# Design by design: a minibinder for the toxin RelE

The target is the addiction module toxin RelE from Bacilli.

Target sequence: MEFDYYDWNEFKQFLDQLPDKDAAKLIATIQNIENNGLIIAERQLWVKKLENNLYEIRSKRASNIQRAIYFQVQGSQYLITSAFTKKTQKTPESEKKIARNRRSKYFNKED

Starting binder sequence: MKERLVTFMLDKKGKVVGAFRSTDIKEVEEAYKIFKRLAKLYNYTPIPIYPASKYTKEGIKID

Co-folded model of the target and the binder:
């Protein structure tokens, strides 16, 4: 399986705003998921299902918690829609809305 | 032909701890710059840009 990015420049900017150790941990978590697959990733709590075809990557280093939301495009191809630093236990509805809109836009190709 | 390119970050044991693939060389160059910066934290090895068809996602060279 492989992750791609809806907006690489936006994801890159998010990484640049993080402490380097937190950014490295998020990158390593994404790599662990790609290497091991989703069955292992769910068992290891690296991912969580949010709703139908919407999932969250979960990265933690000390007290710093990063999340990235993704969906399945087709087959073994997955697309990261957005990332954020967690401030609460539940994934914010605003972050899920961003991800849903990008998923819909991707499949509809409105341009 | 548009060929996918890849850059890696390897740990001290040679395990891939980061990878980025794109057909856009500018995106891969940006990822490589990030990997070079982050690799310094842990003495990881950033791998320059290569054709993705030559490597598995685990960083193993194919043929």

Structures, contacts and effects alike are computed by a structure prediction model, not measured, and may not reflect real binding.

## Gly18→Val

Gly18 sits on the binder's second strand, making only light contact with the target's Ile27 and Gln31. Could Gly18→Val weaken the interaction with the target?

Result: Yes, it likely weakens it, and by a large margin. The model no longer finds a docking it trusts, so there are no new contacts to read. Valine is bulkier than glycine, and there may be little room for a side chain here. The starting design remains the best design so far.

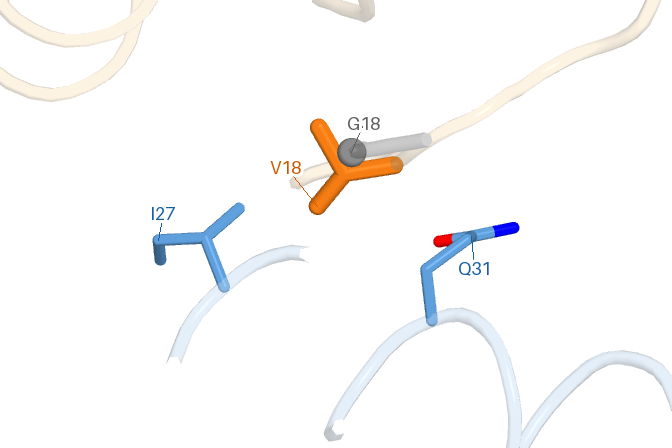
Close-up of Gly18→Val with the target's Ile27 and Gln31; the old side chain is gray, the new one orange and the target's residues blue. Throughout, dashed lines are the polar contacts of just the one model drawn; the description keeps to bonds found in a majority of the models.

## Val17→Ile

Val17, on the same strand, lightly touches the target's Ile27, Ala28 and Gln31. Statement: Val17→Ile would impair recognition of the target. True?

Result: Not true; recognition is predicted to stay steady. Ile17 makes the same light contacts, as might be expected when one greasy side chain replaces another only slightly smaller. With no gain, the mutation is not kept.

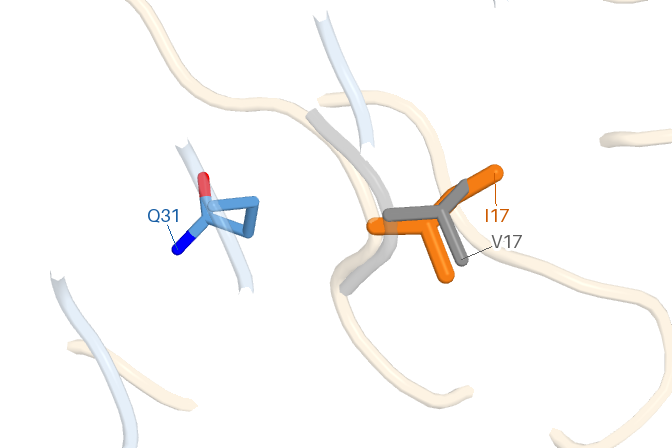
Close-up of Val17→Ile with the target's Gln31.

## Phe20→Trp/Leu41→Ile

Phe20, on strand 2, lies against the target's Tyr5 and Trp8. Leu41, on helix 1, rests on the target's Asp20 and Lys21. Does the binder bind the target better with both mutations?

Result: No, far worse, by the model's estimate. The predicted complex is too uncertain to show what either new residue does. Tryptophan is larger than phenylalanine, and isoleucine is shaped differently from leucine; either change could be at fault, and the pair cannot say which. Both are dropped.

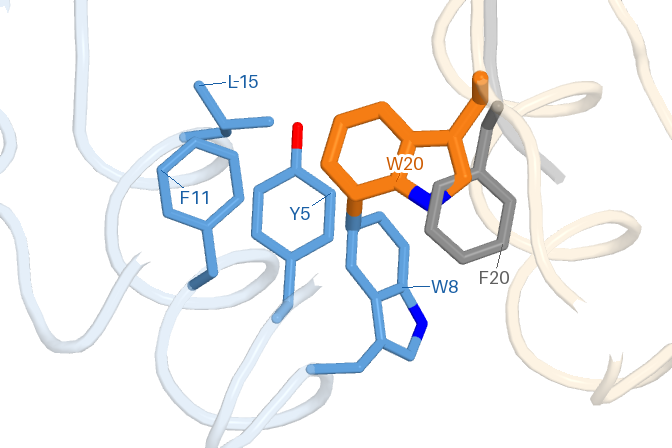
Close-up of Phe20→Trp with the target's Tyr5, Trp8, Phe11 and Leu15.

## Arg4→Phe/Glu58→Asp

Arg4, in a loop, forms a salt bridge with the target's Glu2. Glu58, in another loop, has no lasting contact with the target. Rate Arg4→Phe/Glu58→Asp as a modification to the binder's binding.

Result: Harmful, most likely. Phe4 has no charge to pair with Glu2, and the model shows it holding nothing on the target; Asp58 is as detached as Glu58 was. The lost salt bridge is a plausible cause, though the mutations were not separated. The best design so far stands.

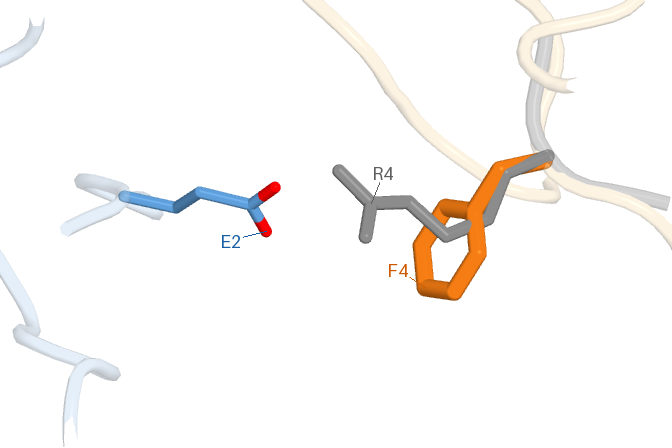
Close-up of Arg4→Phe with the target's Glu2.

## Arg37→Val

Arg37, on helix 1, makes salt bridges with the target's Asp16 and Asp20 and also lies against Asp20. Could Arg37→Val weaken the interaction with the target?

Result: Yes, it likely weakens it severely. No dependable docking is predicted. Valine is uncharged and cannot pair with the two aspartates, which probably accounts for much of the loss. Arg37 stays.

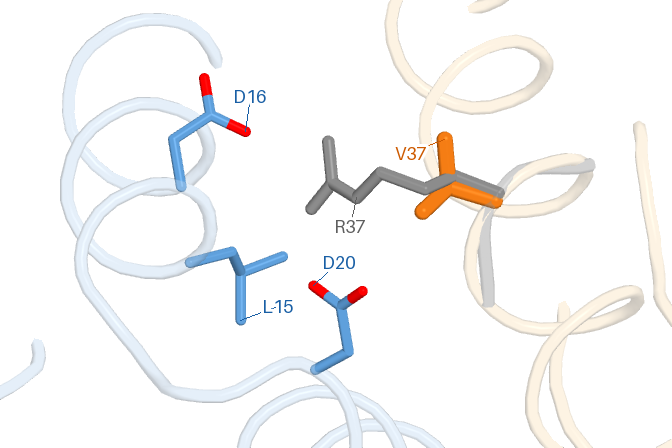
Close-up of Arg37→Val with the target's Leu15, Asp16 and Asp20.

## Glu30→Asn/Leu38→Met

On helix 1, Glu30 lies against the target's Lys12, and Leu38 covers the target's Asp20, Ala23 and Ala24. Statement: Glu30→Asn/Leu38→Met would impair recognition of the target. True?

Result: True; recognition would be badly impaired, according to the model, which gives no reliable interface for the pair. Asparagine lacks the negative charge that suits Lys12, while methionine is still greasy, but neither mutation can be blamed alone. Neither is kept.

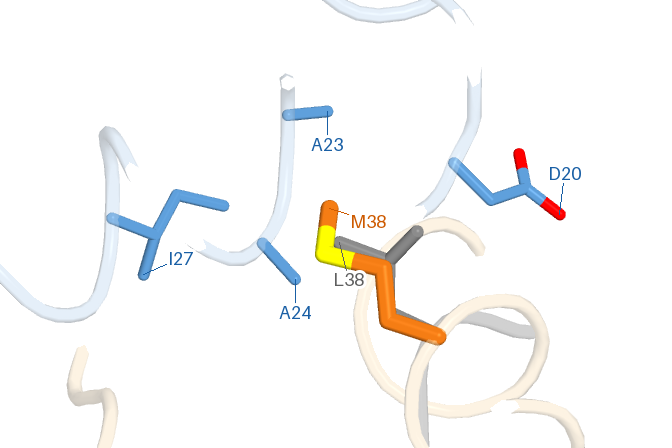
Close-up of Leu38→Met with the target's Asp20, Ala23, Ala24 and Ile27.

## Ile34→Lys/Leu41→Tyr

Ile34, on helix 1, nestles against the target's Trp8 and Lys12. Leu41, further along the helix, rests on the target's Asp20 and Lys21. Does the binder bind the target better with both mutations?

Result: No, much worse, as predicted. The modelled docking is not trustworthy enough to give new contacts. Lys34 puts a charge where a greasy side chain met Trp8, which may hurt, but Tyr41 changes too and the blame cannot be divided. The best design so far is still the starting one.

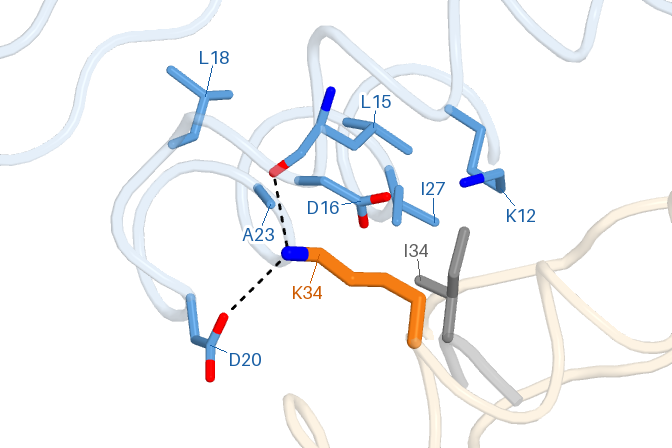
Close-up of Ile34→Lys with the target's Lys12, Leu15, Asp16, Leu18, Asp20, Ala23 and Ile27.

## Ala19→Ser/Lys33→Glu

Ala19, on strand 2, hydrogen-bonds to the target's Gln31 through its backbone. Lys33, on helix 1, has no lasting contact with the target. Rate Ala19→Ser/Lys33→Glu as a modification to the binder's binding.

Result: Beneficial, most likely. Ser19 keeps the backbone bond and adds another hydrogen bond to Gln31, a reasonable role for its polar hydroxyl. Glu33 still touches nothing, while the binder's Arg21 now also lies against the target's Glu2. The pair leaves the credit unsettled. Both mutations are carried forward in the new best design so far.

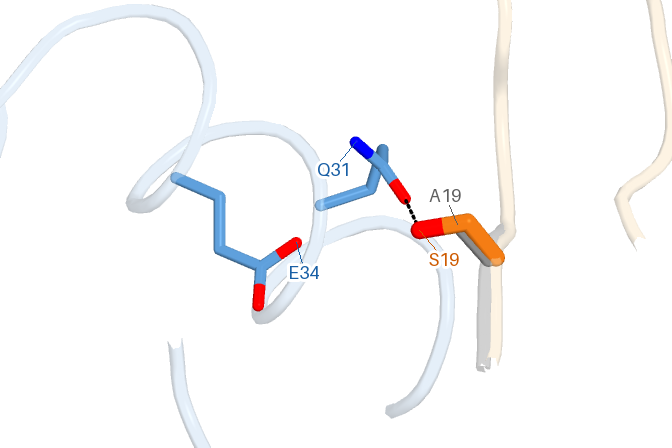
Close-up of Ala19→Ser with the target's Gln31 and Glu34.

## Gly18→Met/Ile34→Val

Gly18 lightly touches the target's Ile27 and Gln31; Ile34 lies against the target's Trp8 and Lys12. Could Gly18→Met/Ile34→Val weaken the interaction with the target?

Result: Yes, it likely weakens it greatly. Met18 reaches the target's Ala24 and Ile27, and the binder's Tyr42 gains contact with Ala24, but Val34 keeps only Lys12 and loses Trp8. Valine's smaller size may explain that lost contact, though not necessarily the whole decline. Both mutations are discarded.

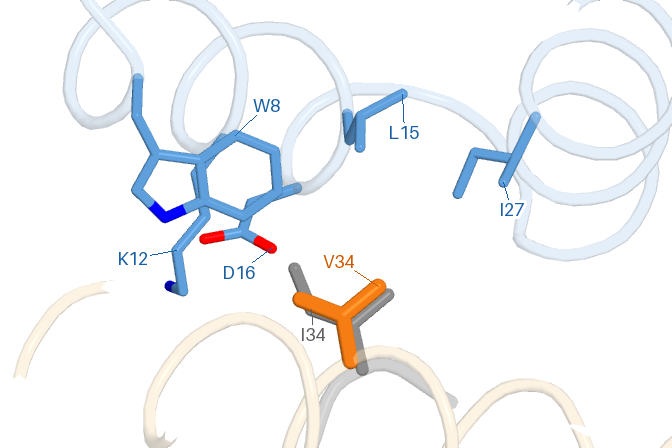
Close-up of Ile34→Val with the target's Trp8, Lys12, Leu15, Asp16 and Ile27.

## Leu38→Trp

Leu38 covers the target's Asp20, Ala23 and Ala24. Statement: Leu38→Trp would impair recognition of the target. True?

Result: True; the model expects recognition to be impaired. Trp38 keeps Leu38's contacts, adds Ile27 and hydrogen-bonds to Asp20. Yet its neighbors suffer: Ile34 loses Trp8, Arg37 its salt bridge with Asp16, and Leu41 its contact with Lys21, though Tyr42 gains Lys21. The larger side chain probably disturbs the surrounding fit. Leu38 stays.

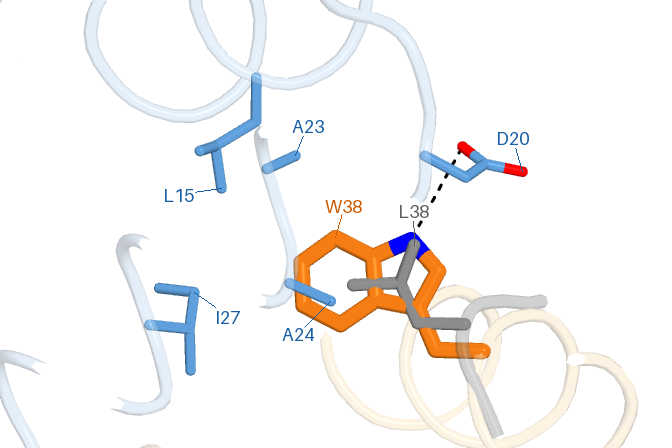
Close-up of Leu38→Trp with the target's Leu15, Asp20, Ala23, Ala24 and Ile27.

## Glu30→Trp/Arg37→Tyr

In the best design so far, Glu30 hydrogen-bonds to the target's Trp8 and lies against Lys12. Arg37 forms salt bridges with the target's Asp16 and Asp20. Does the binder bind the target better with both mutations?

Result: No, far worse, the model predicts, with no docking firm enough to interpret. Both new side chains are aromatic and uncharged, so Glu30's charge near Lys12 and Arg37's pairing with the aspartates are both given up. Their shares of the harm are unknown, and neither mutation is adopted.

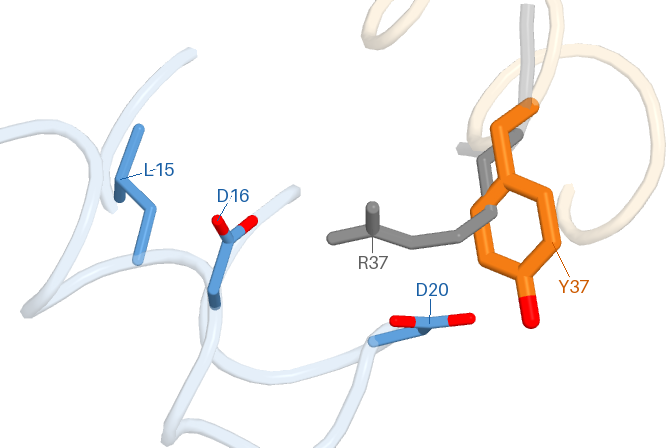
Close-up of Arg37→Tyr, the variant laid onto the earlier design's pose, with the target's Leu15, Asp16 and Asp20.

## Leu38→Lys

Leu38 again, in contact with the target's Asp20, Ala23 and Ala24. Rate Leu38→Lys as a modification to the binder's binding.

Result: Harmful, most likely, and strongly so. The model cannot place the binder with confidence. A charged side chain is a poor match for the two alanines, and having Asp20 nearby does not appear to compensate. Leucine is retained.

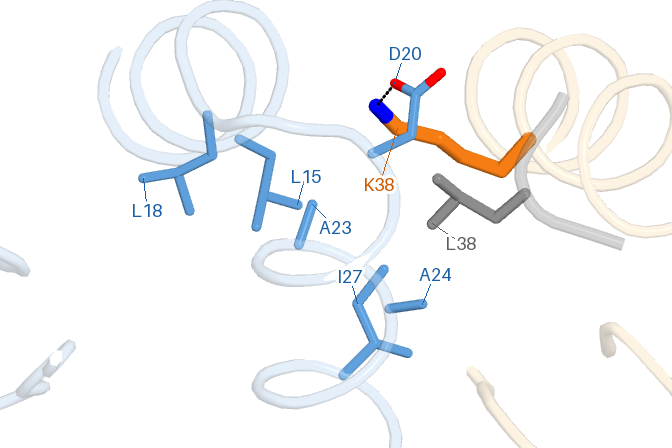
Close-up of Leu38→Lys with the target's Leu15, Leu18, Asp20, Ala23, Ala24 and Ile27.

## Ile49→Pro

Ile49 lies in a binder loop and has no lasting contact with the target. Could Ile49→Pro weaken the interaction with the target?

Result: Unlikely; it should strengthen it. Pro49 does not touch the target either, so the contacts do not explain the gain. Proline stiffens a protein chain, and a steadier loop is one possibility. Pro49 joins Ser19 and Glu33 in the best design so far.

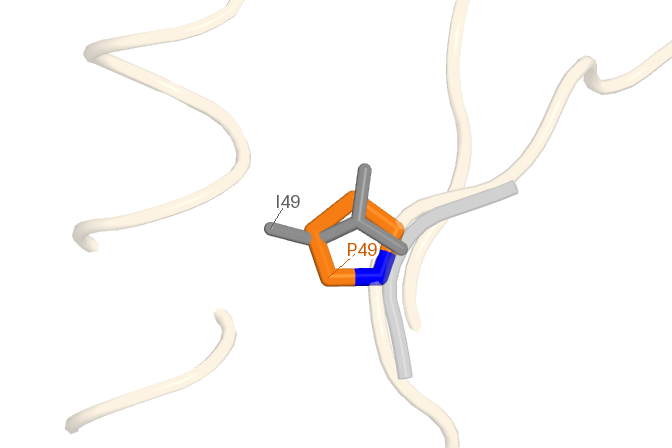
Close-up of Ile49→Pro, with no target residue close enough to be drawn.

## Phe20→Arg

Phe20 lies against the target's Tyr5 and Trp8. Statement: Phe20→Arg would impair recognition of the target. True?

Result: Not true; recognition is expected to hold about steady. Arg20 still lies against Tyr5 and Trp8 and gains a salt bridge with the target's Asp4. In exchange, the binder's Arg21 loses its contacts with Glu2 and Glu34, and the binder's Glu27 comes near Asp4, a like charge. These gains and losses may roughly cancel. Phe20 is kept.

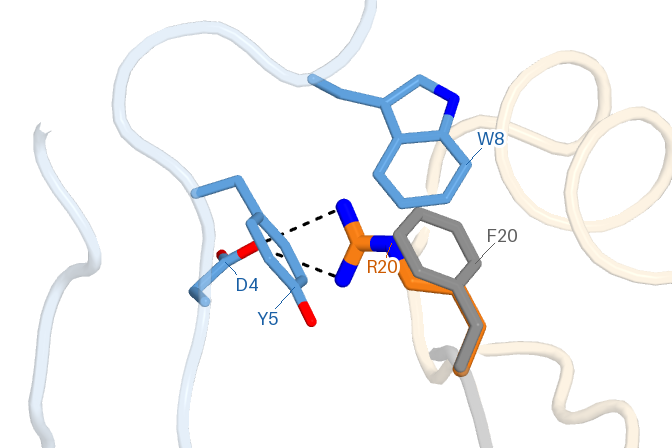
Close-up of Phe20→Arg with the target's Asp4, Tyr5 and Trp8.

## Ser19→Ala/Pro49→Ile

This pair restores two starting residues. Ser19 makes backbone and additional hydrogen bonds to the target's Gln31; Pro49 touches nothing on the target. Does the binder bind the target better with both mutations?

Result: No, far worse, by prediction. Ala19 keeps only the backbone bond, having no hydroxyl to offer, and Ile49 makes no contact. Ile49→Pro helped by itself, so undoing it probably contributes, but the loss cannot be divided exactly. Ser19 and Pro49 remain.

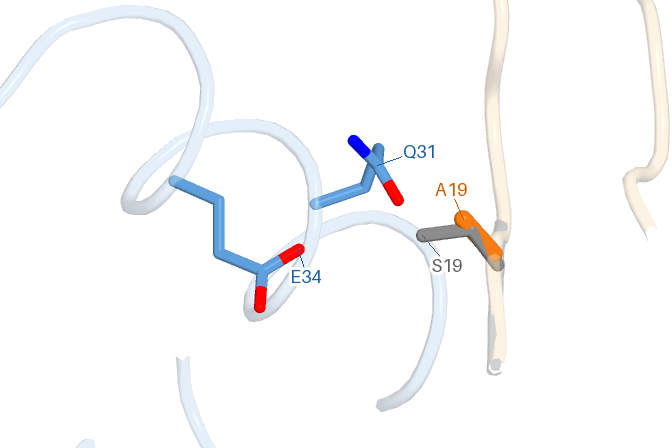
Close-up of Ser19→Ala with the target's Gln31 and Glu34.

## Gly18→Ser

Gly18 makes light contact with the target's Ile27 and Gln31. Rate Gly18→Ser as a modification to the binder's binding.

Result: Harmful, most likely. Ser18 lies more closely against Ile27, but the added contact brings no predicted benefit. Even a small side chain seems to be more than this position accepts. Glycine stays.

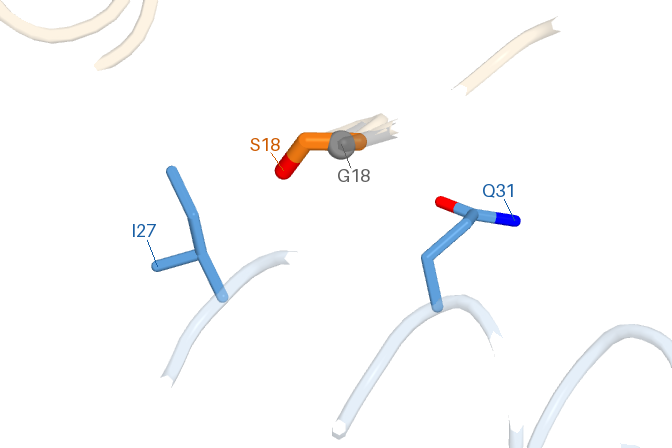
Close-up of Gly18→Ser with the target's Ile27 and Gln31.

## Ile34→Lys

Here the lysine is tried without a partner. Ile34 lies against the target's Trp8 and Lys12. Could Ile34→Lys weaken the interaction with the target?

Result: Yes, it likely weakens it. Lys34 forms a salt bridge with the target's Asp16 and touches Leu15, but Trp8 and Lys12 are given up. Elsewhere, Glu30 loses its hydrogen bond to Trp8, Arg37 its salt bridge with Asp16, and Leu38 its contact with Ala23. Tyr42 gains Ala24, and Lys57 bonds to Glu34's backbone. The new lysine may compete with Arg37 for Asp16. Ile34 is kept.

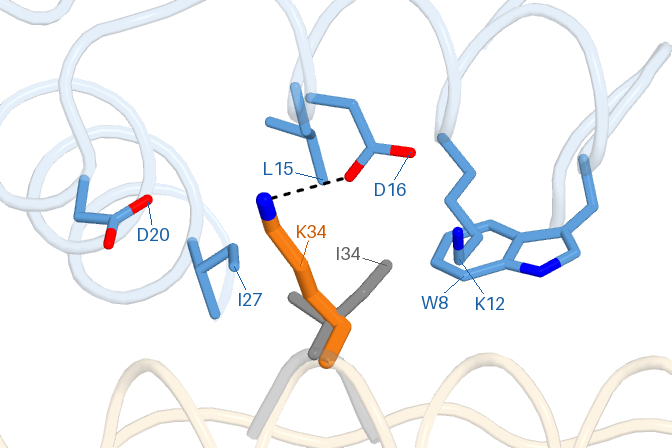
Close-up of Ile34→Lys with the target's Trp8, Lys12, Leu15, Asp16, Asp20 and Ile27.

## Val17→Ile/Ser19→Arg

Val17 lightly touches the target's Ile27, Ala28 and Gln31; Ser19 makes its backbone and additional hydrogen bonds to Gln31. Statement: Val17→Ile/Ser19→Arg would impair recognition of the target. True?

Result: True; recognition would be impaired, the model suggests. Ile17 keeps the light contacts, while Arg19 retains only the backbone bond. The binder's Val16 gains a backbone hydrogen bond to the target's Asn35. Val17→Ile was neutral alone, so the much larger, charged Arg19 is the likelier problem, though it was not tested separately. Neither mutation is kept.

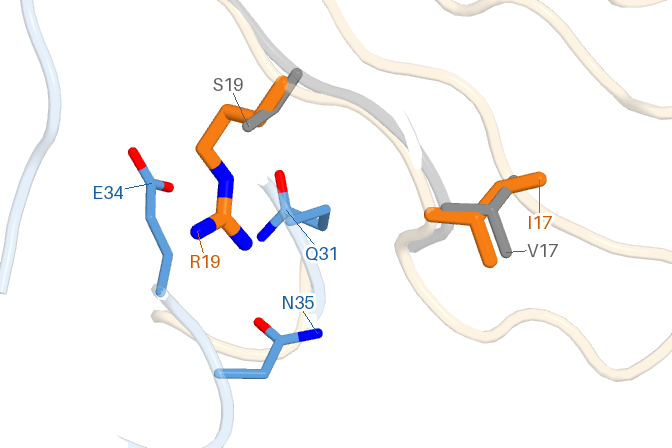
Close-up of Val17→Ile/Ser19→Arg with the target's Gln31, Glu34 and Asn35.

## The best design overall

The best design carries Ala19→Ser, Lys33→Glu and Ile49→Pro, and is predicted to bind far better than the starting design.

Final binder sequence: MKERLVTFMLDKKGKVVGSFRSTDIKEVEEAYEIFKRLAKLYNYTPIPPYPASKYTKEGIKID

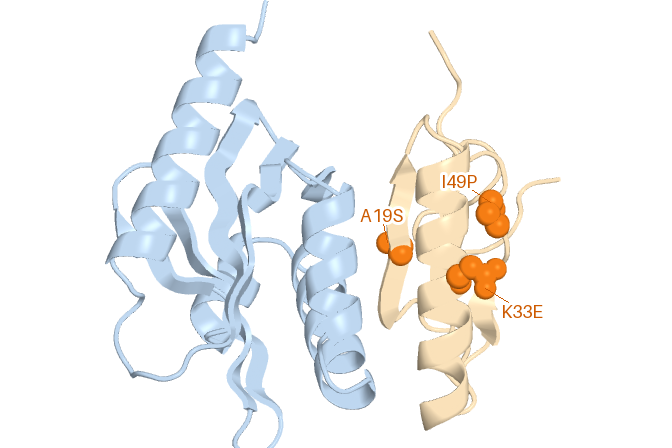
The whole final complex, with the target pale blue, the binder pale orange and the side chains that differ from the start shown as orange spheres.

## What this target wants from a binder

The predictions favor a helix that combines greasy and charged side chains. Position 34 favors isoleucine against the target's Trp8 and Lys12: lysine alone is worse, and valine failed in a pair. Position 38 favors leucine beside Ala23 and Ala24, where both tryptophan and lysine lose ground. Position 37 favors arginine for Asp16 and Asp20; valine alone does great harm. Glu30 suits Lys12 and Trp8, and Leu41 suits its place near Asp20 and Lys21, but their replacements were tried only in pairs, so those lessons are tentative.

On the strand, position 18 favors glycine, since every larger side chain tried there accompanied a loss. Position 19 seems to favor a small polar residue such as serine, which can bond to Gln31, though it was never tested alone. Position 17 tolerates valine or isoleucine, and position 20 accepts phenylalanine or arginine about equally. Near the target's Glu2, a positive charge such as Arg4's looks worth keeping, with the same caution about paired mutations.

What to avoid is bulk at position 18, charge in place of the greasy contacts at 34 and 38, and the loss of positive charge facing the target's acids. Proline at 49 is a reminder that a residue far from the interface can still matter to the prediction, for reasons the contacts do not show.